Client: The target is a mobilization protein from Eggerthellaceae, possibly just one domain: MRRSYEEQIAEYDAQIARIRARRQAAIARYGKEERKARTHALCVLGGMVERCFENGWKSIDWQGLDSLIENNRELFAQRTAEPLPAPDAARRLREWERSTRKGGGEHETDDA

My starting design is a 63-residue minibinder: PPLTRREQILVALREATEEERQASRDYMAARAGGSPKEVAEAERAWQDIIDELARLNDELKRQ

Here is the predicted structure of the unmutated complex.
């Protein structure tokens, strides 16, 4: 019952500061997780393309590859699935990866 | 009798506190299953209610 007006103001100031800190931490955490997932997806894409070149990335004709992609954009549209939220998109990619690696070992290496 | 200006602001602060709790939960839900647009909207809504809390507390200080 005995809380001064100044004490109530100070309690709200402290509460607001804690809320801002929690928001900052949540945004940073989820942003990091999404960037990590996107980076993996980009690496998988890069590997898909790199495998098409006999000597890998060191032999890429970058102008030729760019022209090939640009001239065939409609083929990419044909291979567009329904967009998913980031966690579900990451799961879809991992499931595809597991299915294409059947017959290999059971190694799980996404820790760390 | 009608509420004083101080009392009106304190009621608004309590209400905004509950809205902030809901906005936080909405953001978490958007990150778990929402589109990028829904995440951005939830993030903005959460910021807006935090700004409203700060505005109300600043107004309380002026009373």
């Amino acid at each position: 019952m005995r809380r001064s007006y100044e004490e109530q103001i100070a309690e709200y100031d402290a509460q607001i500061a804690r809320i801002r800190a929690r928001r900052q931490a949540a945004i940073a955490r989820y942003g990091k997780e999404e960037r990590k997932a996107r980076t993996h997806a980009l690496c998988v894409l890069g590997g898909m393309v790199e495998r098409c070149f006999e000597n890998g990335w060191k032999s890429i004709d970058w102008q030729g590859l760019d022209s090939l992609i640009e001239n065939n954009r409609e083929l990419f549209a044909q291979r567009t699935a329904e967009p998913l939220p980031a966690p579900d998109a990451a799961r879809r990619l991992r499931e595809w990866e597991r299915s294409t690696r059947k017959g290999g070992g059971e190694h799980e290496t996404d820790d760390a | 009798p009608p509420l004083t200006r101080r009392e009106q602001i304190l009621v608004a602060l309590r209400e905004a506190t509950e809205e902030e709790r809901q906005a936080s939960r909405d953001y978490m839900a958007a990150r778990a299953g929402g589109s990028p647009k829904e995440v951005a909207e939830a993030e903005r809504a959460w910021q807006d209610i935090i700004d409203e809390l700060a505005r109300l507390n600043d107004e309380l200080k002026r009373q």

Where does it sit?

Consultant: Its two helices lie along a target helix, covering Y5, I9, Y12, I16, I19, A26, I27 and Y30, with polar contacts to D13, Q15, R23 and E34. All structures and binding effects here are computed, not measured.

Client: What about the binder substitutions T17S, W46Q, L53Y and Q63F?

Consultant: They are predicted to diminish binding sharply, leaving no reliable pose. Binder W46 lay against target R23 and A26, L53 against I16, and T17 hydrogen-bonded to Q15. Losing the broad indole or crowding I16 could each be responsible.

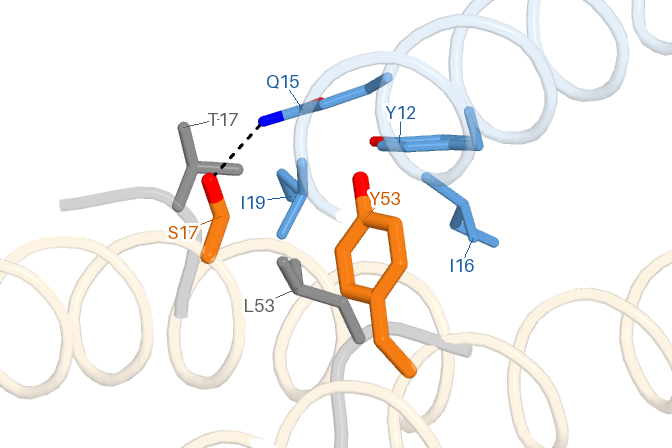
L53Y and T17S near target Y12, Q15, I16 and I19, with old side chains gray, new ones orange and target residues blue. Only one of the repeated predictions is pictured each time, with dashes for its possible hydrogen bonds; the text goes by what most predictions agree on, which may be fewer bonds.

Client: And R31A, R44Q and N57V?

Consultant: This mutant is predicted to be neutral, so the starting design stays. Binder A31 still touches target Y30 without the salt bridge to E34. V57 trades hydrogen bonds to target I9 and D13 for nonpolar contact with Y12, which may compensate. Position 44 stays off the interface.

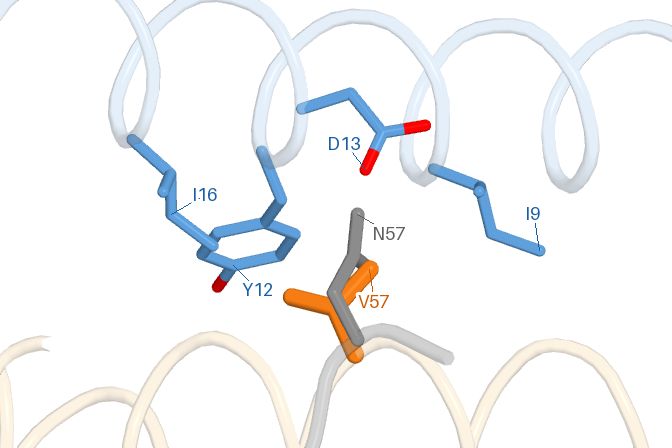
N57V with target I9, Y12, D13 and I16.

Client: How do R6K, Y27F and L60K fare?

Consultant: They rank worse. Binder K6 keeps target Y5 and F27 adds I27, but K60 stops packing on Y5, and N57 loses its bond to the I9 backbone. A charge probably suits this nonpolar patch less than leucine does.

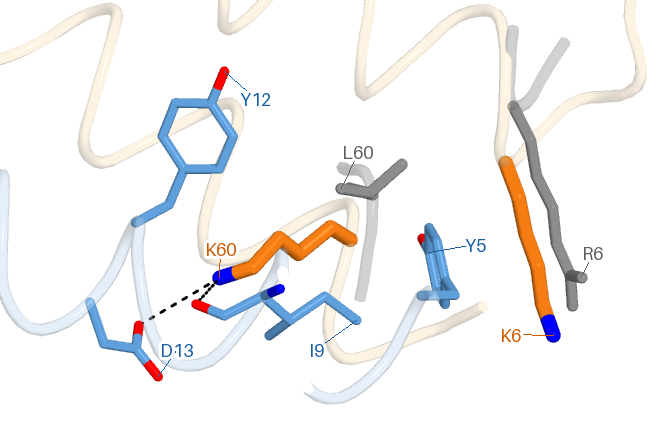
L60K and R6K with target Y5, I9, Y12 and D13.

Client: Suppose we take L13M, Y27E, R31F and L53A.

Consultant: The mutant ranks far worse, and its placement is uncertain. Binder L13, Y27 and L53 covered target Y12, Y30 and I16 respectively. Glutamate at 27 and a short alanine at 53 plausibly remove much of that hydrophobic cover.

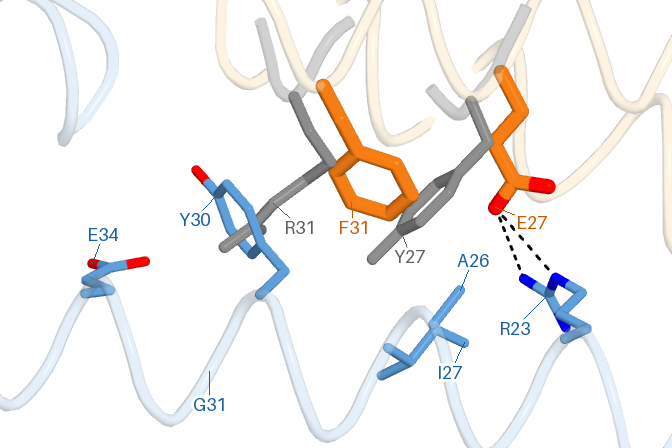
R31F and Y27E with target A26, I27, Y30 and E34.

Client: What happens with R6Y, I50Q, L60Y and K61Y?

Consultant: They are predicted to be strongly deleterious, and the binder docks differently. Its I50 nestled among target I19, R20 and R23, and K61 paired with D13; neither replacement holds a contact. Binder Y6 and Y60 instead meet target I19 and Q15.

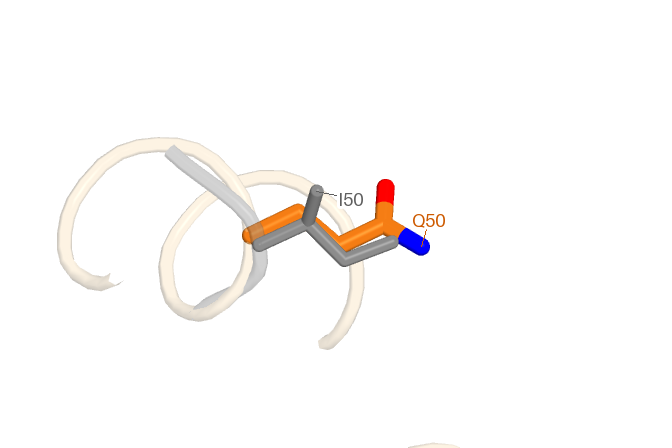
I50Q, with the old binder laid onto the new pose and no target residue near enough to draw.

Client: And R6L, A32G and N57H?

Consultant: These are predicted to diminish binding. Binder L6 still meets target Y5, and G32 only grazes P87. H57 keeps a hydrogen bond to target D13 and gains Y12, but loses I16 and the I9 backbone, perhaps because the ring fits awkwardly.

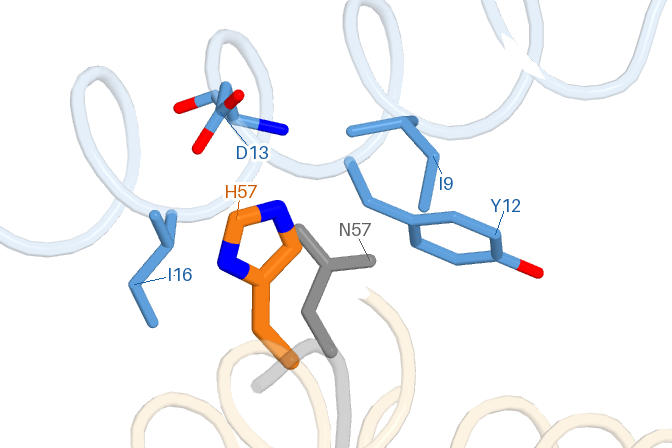
N57H with target I9, Y12, D13 and I16.

Client: How about Y27L, E43D and A54L?

Consultant: That combination ranks much worse. Binder L27 no longer reaches target Y30, and neighbouring M28 lets go too. The shorter D43 keeps the salt bridge to target R23 but loses I27. New packing of binder L54 on target I16 and R20 apparently cannot compensate.

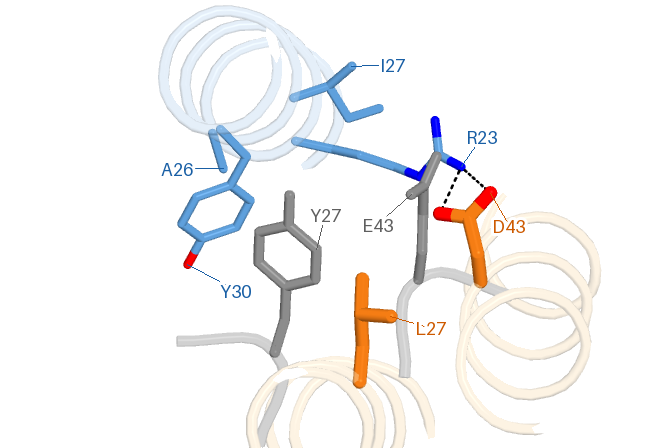
E43D and Y27L with target R23, A26, I27 and Y30.

Client: What do L13M, I50W and N57E do?

Consultant: They are predicted to diminish binding greatly, with no dependable pose. Tryptophan may be too bulky for the space between target I19, R20 and R23, and binder E57 would bring a negative charge beside target D13.

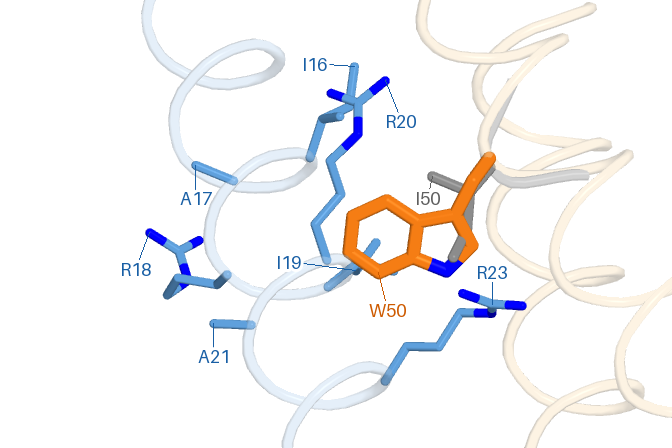
I50W laid onto the earlier pose, with target I16, I19, R20 and R23.

Client: And T17G, R31A, E43A and N57T?

Consultant: This mutant ranks about level and is not kept. The binder gives up its side-chain bonds to target Q15, E34, R23 and D13 at these positions, while T57 meets Y12 and V39 reaches Y30. Those polar links seem dispensable, at least in this combination.

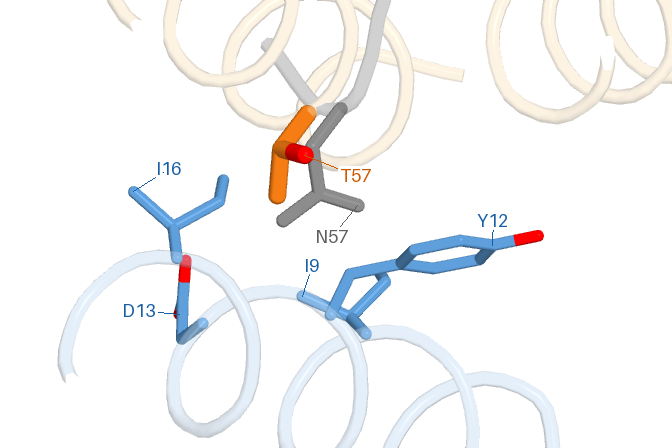
N57T with target I9, Y12, D13 and I16.

Client: What of Y27F, R31A and V39P?

Consultant: They are predicted to boost binding, and this becomes the best design so far. Binder F27 spans target A26, I27 and Y30, A31 stays on Y30, and P39 adds contacts with Y30 and P85. The binder's A32 backbone also bonds to target R91. A snugger nonpolar cluster around Y30 is the likely reason, though no substitution is isolated.

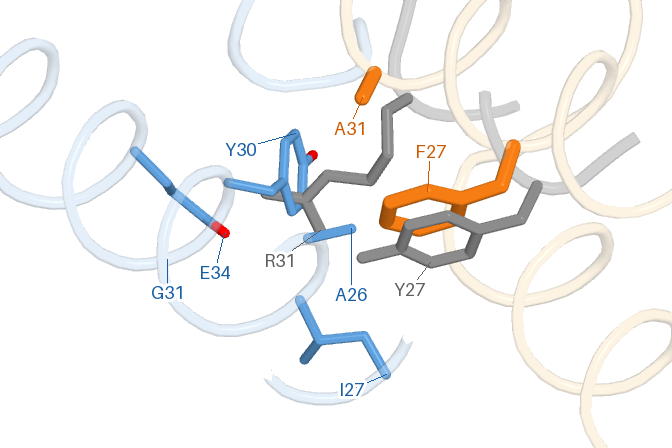
Y27F and R31A with target A26, I27, Y30 and E34.

Client: From there, R6G, E20T, A31H and A54G?

Consultant: The result ranks worse than the best design so far. Binder G6 and T20 hardly reach target Y5 and I19. H31 touches target Y30 while F27 loses it, suggesting crowding. The glycines may also loosen the binder's helices.

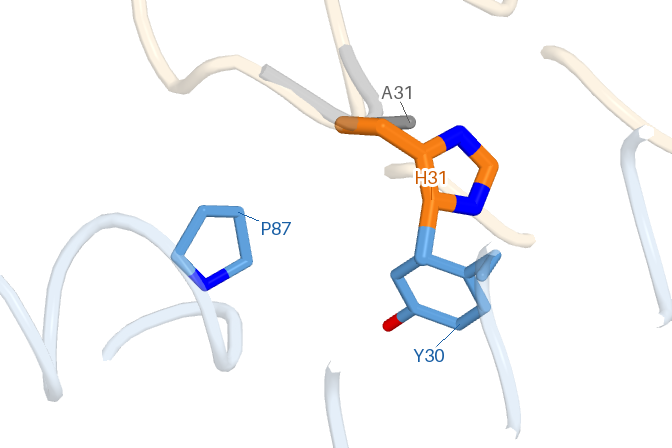
A31H with target Y30 and P87.

Client: And A31E, E43D and W46F?

Consultant: Their predicted effect is deleterious. Binder F46 keeps target R23 but swaps A26 for I19, and D43 loses I27. E31 touches target Y30, yet F27 again slips off it and P39 leaves P85, so the cluster seems to loosen.

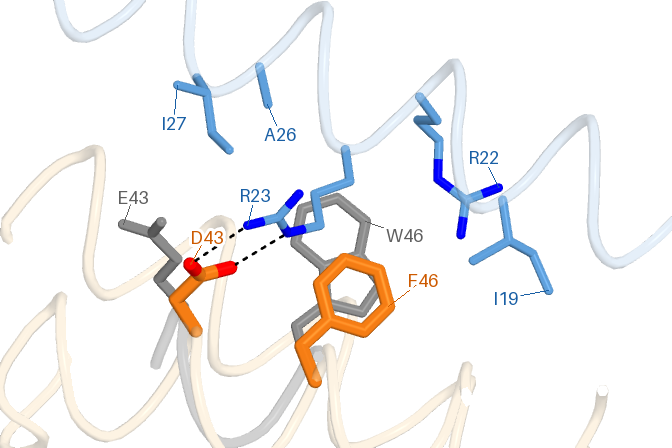
W46F and E43D with target I19, R23, A26 and I27.

Client: How do A32R, S35T, E43G and A54K compare?

Consultant: They are predicted to be beneficial, and all carry forward into the best design so far. Binder G43 replaces the salt bridge to target R23 with a backbone hydrogen bond, R32 keeps its backbone bond to R91, and E38 gains one to the A86 backbone. Binder T35 and K54 only brush the target. Removing the side chain at 43 may let the loop settle closer, but the contacts don't fully explain the gain.

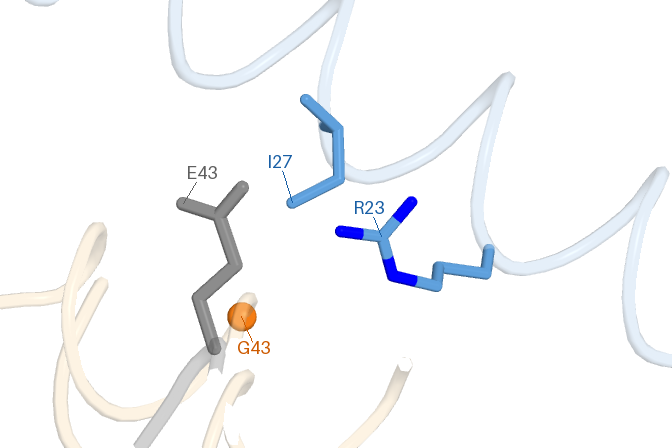
E43G with target R23 and I27.

Client: What about R6E, E7I and G34K?

Consultant: This mutant ranks worse. Binder E6 still meets target Y5, and I7 makes no lasting contact. In the loop, K34 loses glycine's backbone bond to target D88, and E38 and P39 release A86 and P87. The turn may need glycine's flexibility.

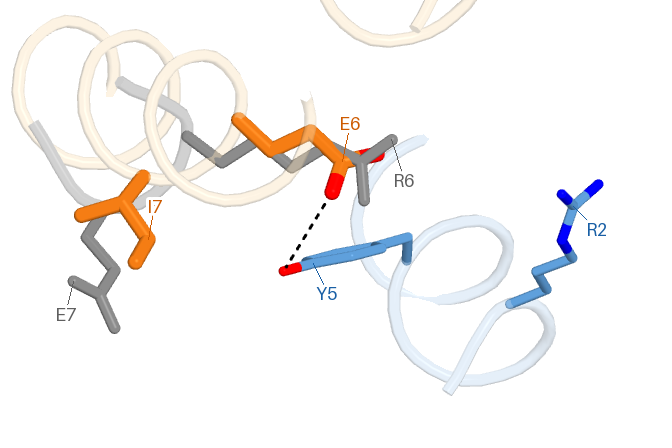
R6E and E7I with target R2 and Y5.

Client: And E7Y, E38P, G43A and L60N?

Consultant: A large loss of binding is predicted, with no trustworthy pose. Binder E38 held target P85 and A86, and proline could distort that loop. Polar N60 would be a poor replacement for leucine against target I9.

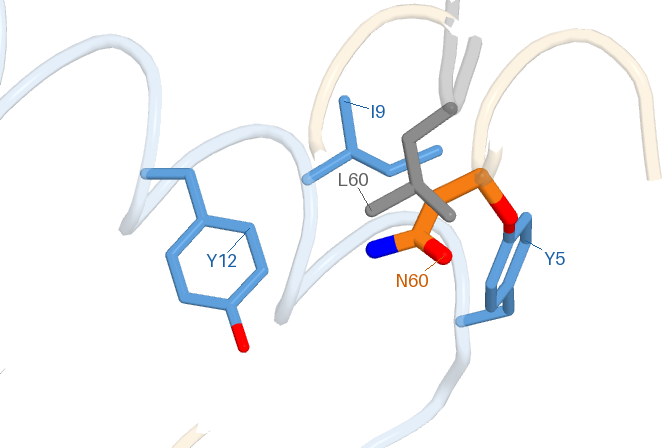
L60N with target Y5, I9 and Y12.

Client: What about L13Q, F27N, Q47K and L60D?

Consultant: They rank far worse, and the binder cannot be placed with confidence. Its hydrophobic partners for target Y12, Y30 and I9 all turn polar, and K47 would put a positive charge where glutamine hydrogen-bonded to R23. Any of these could contribute.

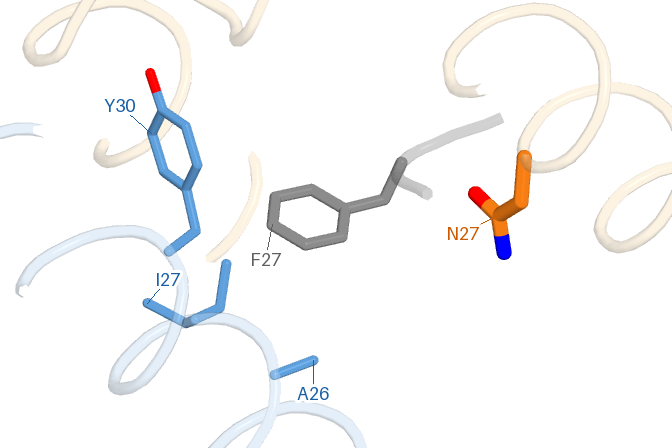
F27N laid onto the earlier pose, with target A26, I27 and Y30.

Client: Which design is best overall?

Consultant: The one carrying Y27F, R31A, A32R, S35T, V39P, E43G and A54K. It ranks far better than the start, with a confidently predicted interface: PPLTRREQILVALREATEEERQASRDFMAAARGGTPKEPAEAGRAWQDIIDELKRLNDELKRQ

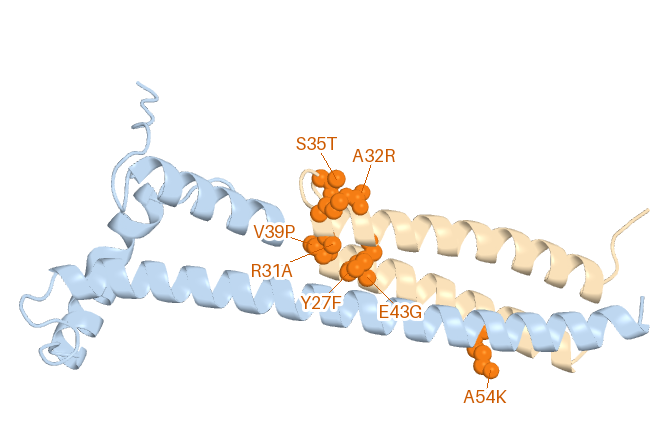
The final complex, with the target pale blue, the binder pale orange and side chains differing from the start as orange spheres.

Client: So what does this target want from a binder?

Consultant: The predictions favor hydrophobic cover along its helix: binder L60 on target I9, L13 on Y12, L53 on I16, I50 between I19 and R23, and W46 on R23 and A26. Around target Y30 they favor an aromatic ring at binder 27, alanine at 31 and proline at 39. Binder G34 and E38 hold the target's 85–88 stretch, while Q47 and K61 provide polar partners for R23 and D13. The salt bridges from binder 31 and 43 look expendable.

Avoid polar replacements at the hydrophobic positions, large size changes at 50 and 53, and disturbing the loop. Every mutant that replaces binder R6 also ranks worse. Since substitutions always come in groups, each single-position preference remains an inference.